# Mutating a minibinder against a PIN domain-containing protein

The target was a PIN domain-containing protein from Rhodocyclales.

Target sequence: MATYALPTPLPAGLPVVLDTNAVLSLWMFEDPALARLRAAIEGGAFTLFTRDDCLGELARVLAYSQFKQTPERQAEIAAAYRARCTLAPTCETPACELPACLDRDDQKFLELARDSGARALVTRDKLVLKLGRRPVIAARFAILSPERLQSLLAPQT

Starting minibinder: GEEELREAKRDLKFLLRYVRRKKREAKREGNREEEEYYDEARRQFKLFRQLFAGLPWAEDLDEMIEFVLEFAERARERDGLRRR

Modelled complex:
Amino acid sequence: MATYALPTPLPAGLPVVLDTNAVLSLWMFEDPALARLRAAIEGGAFTLFTRDDCLGELARVLAYSQFKQTPERQAEIAAAYRARCTLAPTCETPACELPACLDRDDQKFLELARDSGARALVTRDKLVLKLGRRPVIAARFAILSPERLQSLLAPQT
Amino acid sequence: GEEELREAKRDLKFLLRYVRRKKREAKREGNREEEEYYDEARRQFKLFRQLFAGLPWAEDLDEMIEFVLEFAERARERDGLRRR
Repeated sequence: MATYALPTPLPAGLPVVLDTNAVLSLWMFEDPALARLRAAIEGGAFTLFTRDDCLGELARVLAYSQFKQTPERQAEIAAAYRARCTLAPTCETPACELPACLDRDDQKFLELARDSGARALVTRDKLVLKLGRRPVIAARFAILSPERLQSLLAPQT
Repeated sequence: GEEELREAKRDLKFLLRYVRRKKREAKREGNREEEEYYDEARRQFKLFRQLFAGLPWAEDLDEMIEFVLEFAERARERDGLRRR
């Protein structure tokens, strides 16, 4: 039940997909435990992919009243994230069938990782993390936490 | 503070089971408004659980924590069941 093995050291520009919880942790909450990963992404260490429905989910959750973000700040976060990303190409003939997520709302992130050629899907969702061991996914990309991806960055000197 | 965050993390496990059940019940009864309400609660609690797994306590979490704790208290009262 191995997962996809990311190369060590990580190659420059590794293609990555972030799910919504990772984006919020990195740039809305600015989680101090993820400071190294945030700096690496902002410094261009990864190629981030997105698509319109994933951006739509981000916009919707930024508006949750419990997050206390003004409409101006919501727009700033969403625009900055969009500017960091490459839109994935439309894929009419998918390379493989994917396992179904328990939560239908998560399926788009697996599809995006498959269709963009990402090597990593970053999430804290335990049910999605478990799918990384499925053979069709383990052959194509890793699913890992933001903390785990951060731990794979080269040590700082 | 941190004890309230720990309590909210515990309550989120219960709440996800609770709101999934309530959504199914509303669907069986044909109550579309209630079904949509609990489906949105499910999405919010799922996201909050994911965020709380990595975030330390901070004041900017207070409204999320309060929402979770209040929802859990009301949910237990409606079920007439157990105390934590």

Every structure and every effect on binding described here was predicted by computer, and none was measured.

## R to F at position 43

Changing R to F at position 43, in the binder's second helix, was predicted to strengthen binding. The arginine had only grazed target Y64 and D105, whereas the phenylalanine settled against both and against E57, R60 and V61. Even charged side chains have greasy stems, which probably helped make this patch suit a ring. The variant became the incumbent.

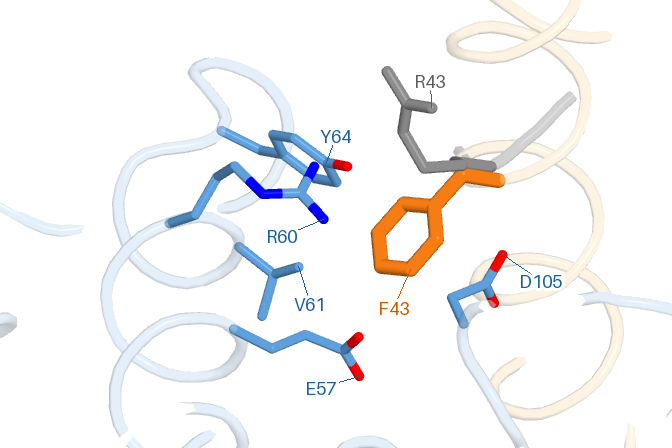
R to F at position 43, with the old side chain in gray, the new one in orange, and target E57, R60, V61, Y64 and D105 in blue. Here and below, any dashes link polar atoms that lie close in one sampled model; the text counts only contacts that most of the models share.

## Q to N at position 50

Predicted binding strengthened with Q to N at position 50. Further along the second helix, the shorter amide stayed against target N21 and R124 but left D125, which now paired with binder R49. The backbone of binder L47 also gained a hydrogen bond to target N21. A smaller side chain may have let its neighbors fit more closely, and the mutation was carried forward.

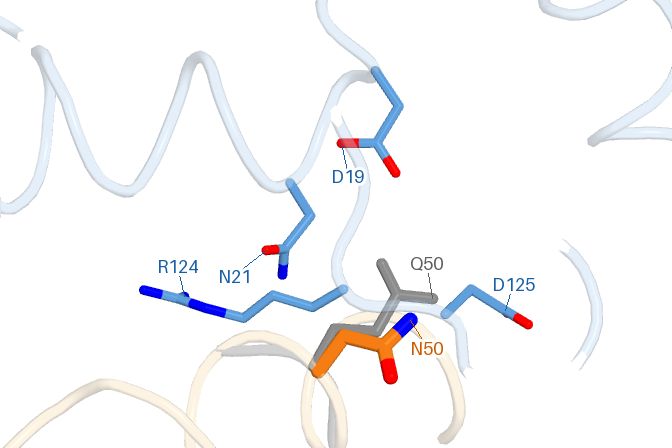
Q to N at position 50, beside target D19, N21, R124 and D125.

## L to F at position 51

The mutation L to F at position 51 was predicted to weaken binding and was dropped. From the second helix, both side chains touched target N21, L24, F29 and F67, so these contacts do not explain the result. Binder L47 lost its contact with target L24, hinting that the larger ring crowded the site.

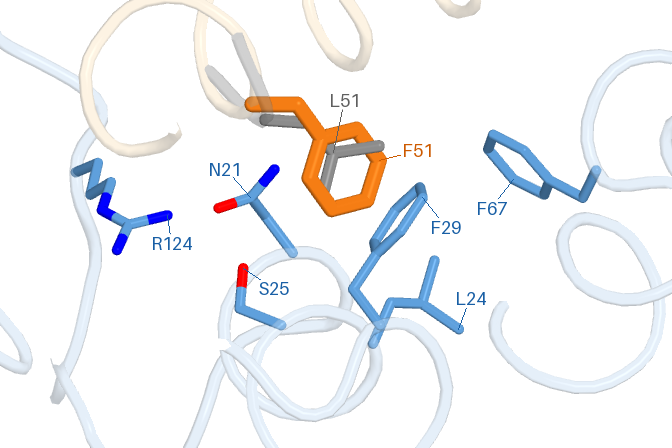
L to F at position 51, among target N21, L24, F29 and F67.

## R to K at position 49, L to I at position 55, E to W at position 63

Together, R to K at position 49, L to I at position 55 and E to W at position 63 weakened predicted binding. Binder K49 lacked the arginine's salt bridge to target D125. In the following loop, I55 kept target F29 but lost D31, and in the third helix W63 kept target K68 but lost Q66. Any of these losses could have mattered, and the incumbent stayed.

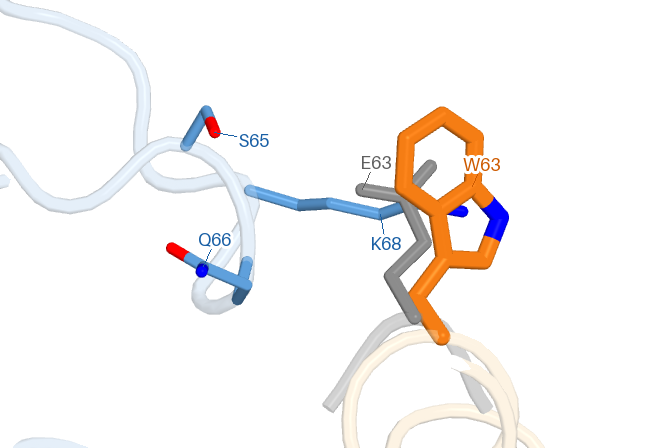
E to W at position 63, near target S65, Q66 and K68.

## R to F at position 20, F to K at position 43, E to Y at position 63

A variant combining R to F at position 20, F to K at position 43 and E to Y at position 63 was predicted to weaken binding greatly. Position 20, in the binder's first helix, lost its salt bridge to target D103. Binder K43 traded the ring's broad packing for a salt bridge to target D105, while binder Y63 still touched target Q66 and K68. The first two changes look likelier causes, though neither was isolated, and none was kept.

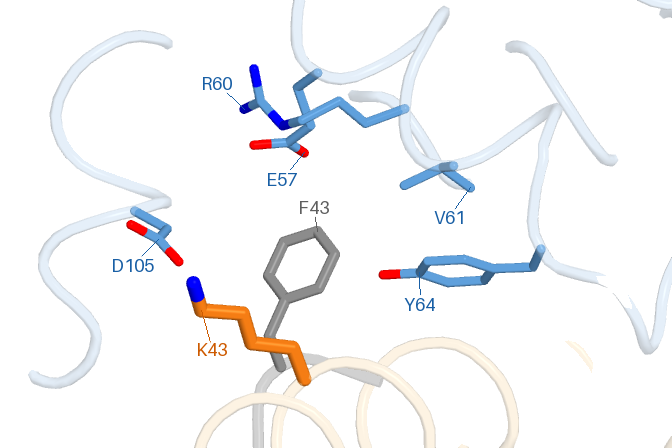
F to K at position 43, with target E57, R60, V61, Y64 and D105.

## R to L at position 20, F to D at position 43, N to R at position 50

Predicted binding became far weaker with R to L at position 20, F to D at position 43 and N to R at position 50. The binder could not be placed reliably, leaving its new contacts unknown. In the incumbent's arrangement, the leucine could not have formed a salt bridge with target D103, and the aspartate would have faced the target's acidic E57 and D105. Blame could not be divided, and the variant was discarded.

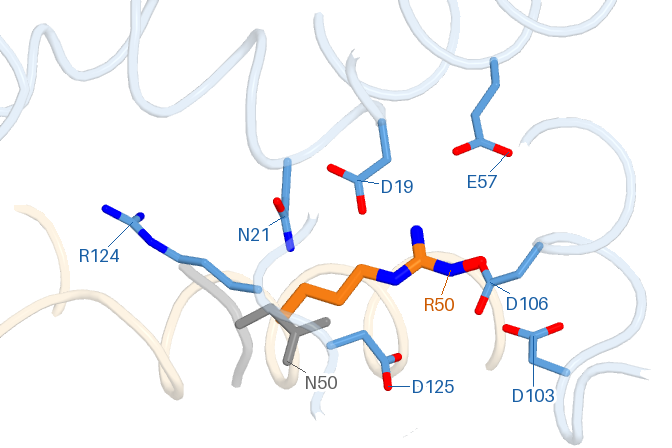
N to R at position 50, with target residues including D19, N21, R124 and D125.

## D to Q at position 62

Replacing D with Q at position 62 left predicted binding essentially unchanged. This third-helix residue gave up its salt bridge to target K68, while binder F43 gained contact with target Y64, and binder D60 with target F29. Either the bridge was worth little or those gains offset it. The incumbent kept D62.

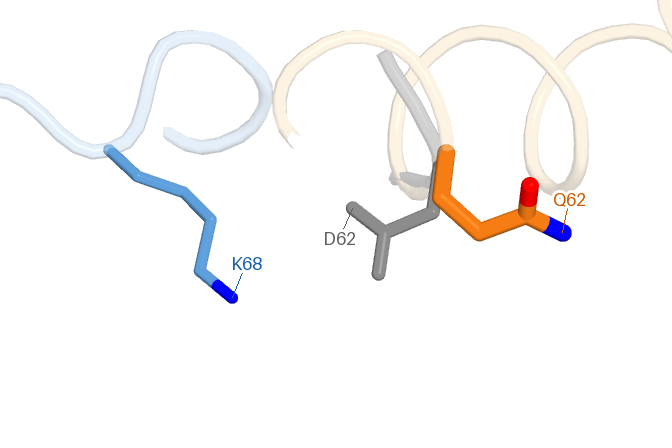
D to Q at position 62, with target K68.

## L to R at position 51

Mutating L to R at position 51 was predicted to weaken binding sharply. Of the leucine's target partners, N21, L24, F29 and F67, the arginine retained only F29. The binder shifted, and its R20 lost the salt bridge to target D103. Burying a charge in this largely hydrophobic patch was probably too costly, and L51 stayed.

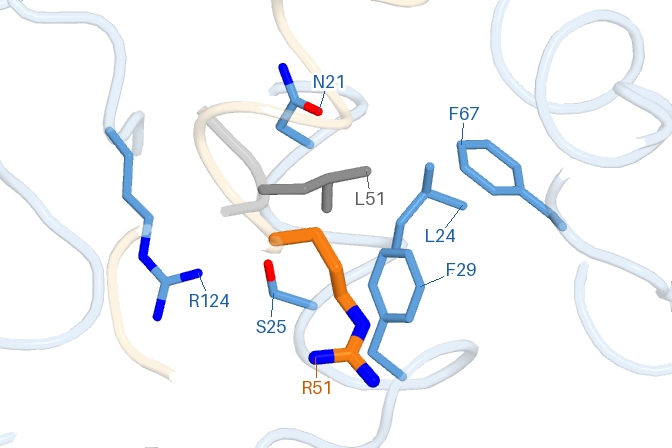
L to R at position 51, with target N21, L24, F29 and F67.

## F to V at position 48

A large drop in predicted binding followed F to V at position 48. The ring had reached from the second helix to target Y64, Q66 and F67, but the valine made no lasting contact. Hydrophobicity apparently was not enough without that reach, and the mutation was rejected.

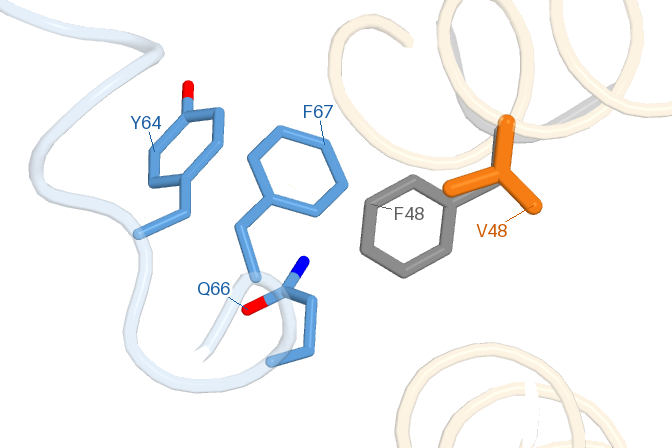
F to V at position 48, with target Y64, Q66 and F67.

## K to M at position 46

The change of K to M at position 46 was predicted to weaken binding severely. This second-helix lysine had formed salt bridges with target D103, D105, D106 and D125. Methionine, similar in length but uncharged, merely rested against D103, and binder R49 also lost its bridge to target D125. The acidic cluster seemed to need a positive charge here, and the incumbent retained K46.

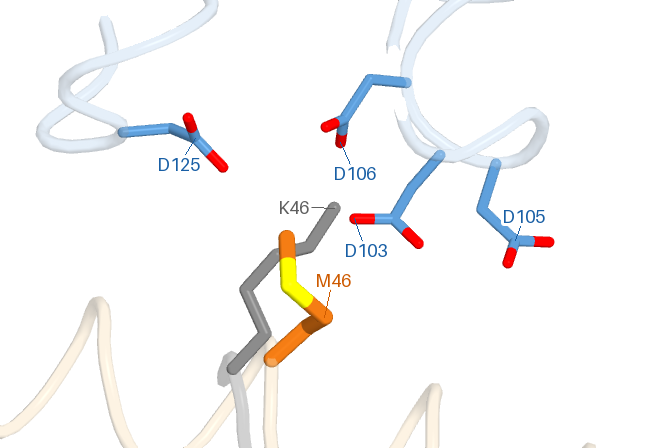
K to M at position 46, with target D103, D105, D106 and D125.

## L to K at position 51

With L to K at position 51, binding was predicted to be much weaker. No dependable arrangement of the complex emerged, so new contacts could not be read. As with arginine, a likely cause was a charge placed where leucine had met the target's hydrophobic L24, F29 and F67. The incumbent stood.

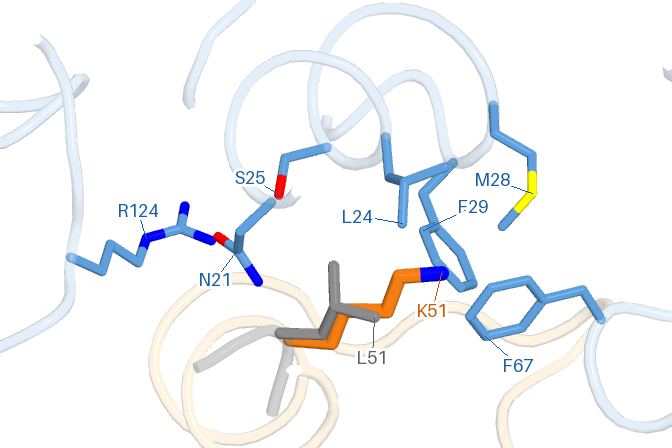
L to K at position 51, overlaid on the incumbent's pose, with target N21, L24, F29 and F67.

## F to Q at position 43

On its own, F to Q at position 43 weakened predicted binding. The glutamine made a hydrogen bond to target R60 in place of the ring's packing against E57, R60, V61 and D105. That polar link apparently did not repay the lost surface, consistent with arginine's poorer showing here. The phenylalanine remained.

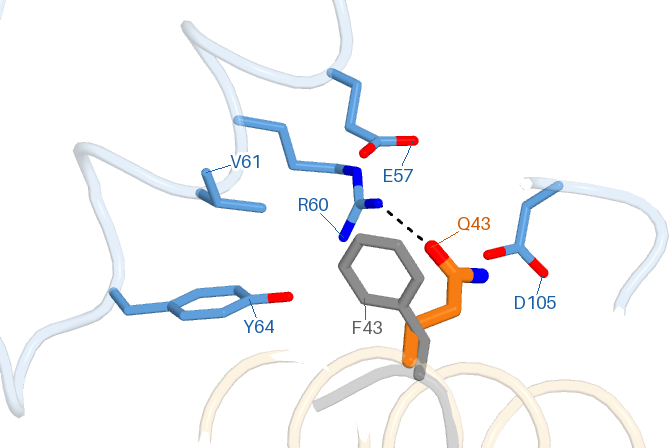
F to Q at position 43, with target E57, R60, V61, Y64 and D105.

## N to K at position 50

The mutation N to K at position 50 was predicted to weaken binding. The lysine kept target N21 and R124, touched D125 and added a salt bridge to D19. However, the binder lost the L47 backbone hydrogen bond and the R49 salt bridge that had arrived with asparagine. A long side chain may have cost its neighbors more than it gained, and it was not adopted.

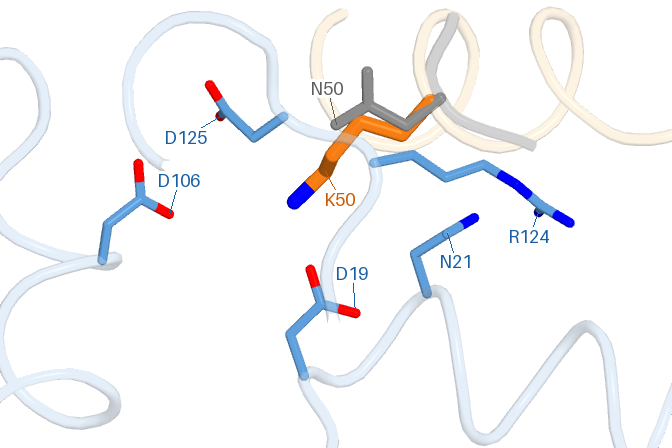
N to K at position 50, with target D19, N21, R124 and D125.

## F to R at position 48, N to D at position 50, L to Y at position 55

Combining F to R at position 48, N to D at position 50 and L to Y at position 55 greatly weakened predicted binding. Binder R48 lost the aromatic packing and only brushed target Q66. Binder D50 put a negative charge near target D19 and D125, and binder Y55 kept target F29 but not D31. Lost packing and repulsion were both plausible causes but could not be separated, and the variant was set aside.

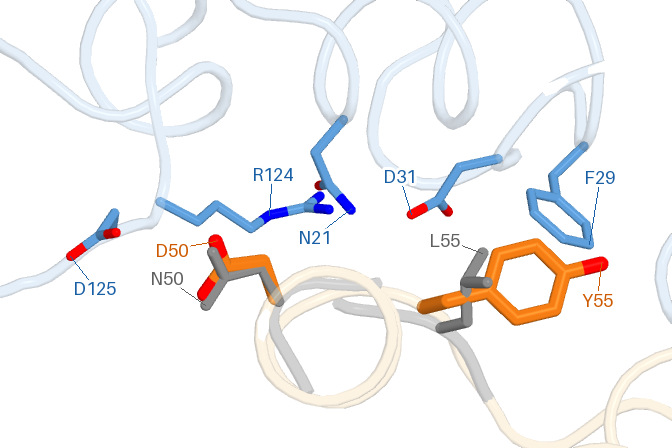
N to D at position 50 and L to Y at position 55, with target N21, F29, D31, R124 and D125.

## Q to K at position 44, W to Y at position 57, E to P at position 63

Combining Q to K at position 44, W to Y at position 57 and E to P at position 63 was predicted to strengthen binding. Like the glutamine, binder K44 in the second helix lay against target Y64 and hydrogen-bonded to Q66. Loop position 57 had no stable target contact before or after, and binder P63 kept target Q66 and K68.

These contacts do not explain the gain. Proline can suit the first turn of a helix and might have steadied the start of the third, but no single mutation can be credited. All three entered the incumbent.

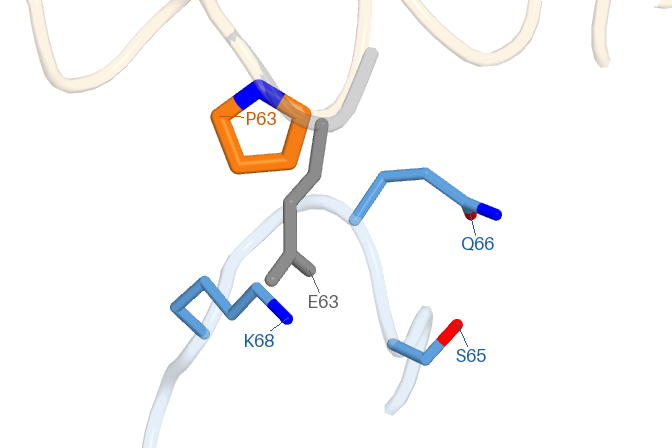
E to P at position 63, near target S65, Q66 and K68.

## L to I at position 47

Predicted binding was about the same after L to I at position 47. The isoleucine, in the second helix, kept target V61 and Y64, lost L24 and F67, and exchanged packing against N21 for a backbone hydrogen bond. Gains and losses may have balanced, and the incumbent kept its leucine.

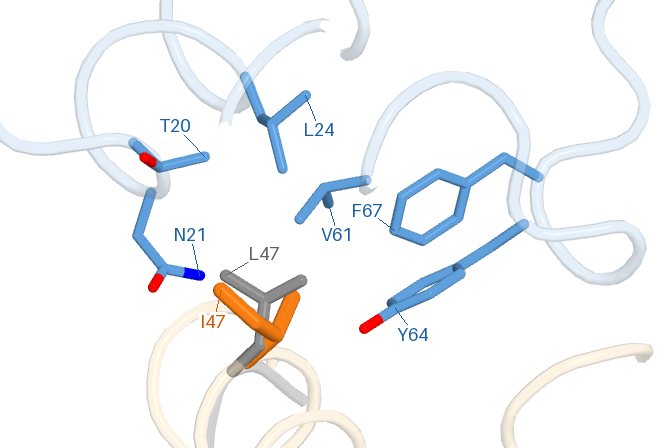
L to I at position 47, among target N21, L24, V61, Y64 and F67.

## The final design

The best design carried R to F at position 43, Q to K at position 44, Q to N at position 50, W to Y at position 57 and E to P at position 63. It was predicted to bind far more strongly than the starting minibinder, with a confidently modelled interface.

Final sequence: GEEELREAKRDLKFLLRYVRRKKREAKREGNREEEEYYDEARFKFKLFRNLFAGLPYAEDLDPMIEFVLEFAERARERDGLRRR

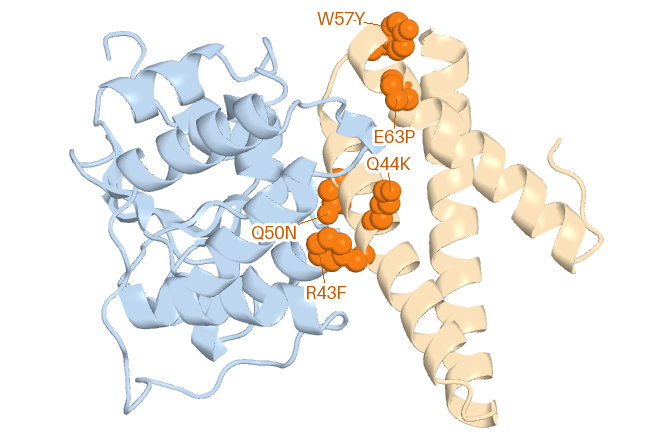
The final complex, with the target in pale blue, the binder in pale orange and side chains that differ from the start as orange spheres.

## What this target wants from a binder

The predictions favored an interface carried by the binder's second helix, with hydrophobic side chains matched in size to each site. Phenylalanine suited position 43, against target R60 and V61, and position 48, against target Y64 and F67. Leucine suited position 51, beside target L24 and F29, while position 47 accepted leucine or isoleucine.

On the polar side, they favored a positive lysine at binder position 46, facing target D103, D105 and D106, and a short, neutral asparagine at position 50. Binder R20, R42 and R49 added salt bridges whose individual worth was not tested, whereas the bridge from binder D62 appeared dispensable.

The predictions argued against a positive charge or a bulky ring at binder position 51, a small side chain at 48, a polar one at 43, a long one at 50 and loss of the charge at 46.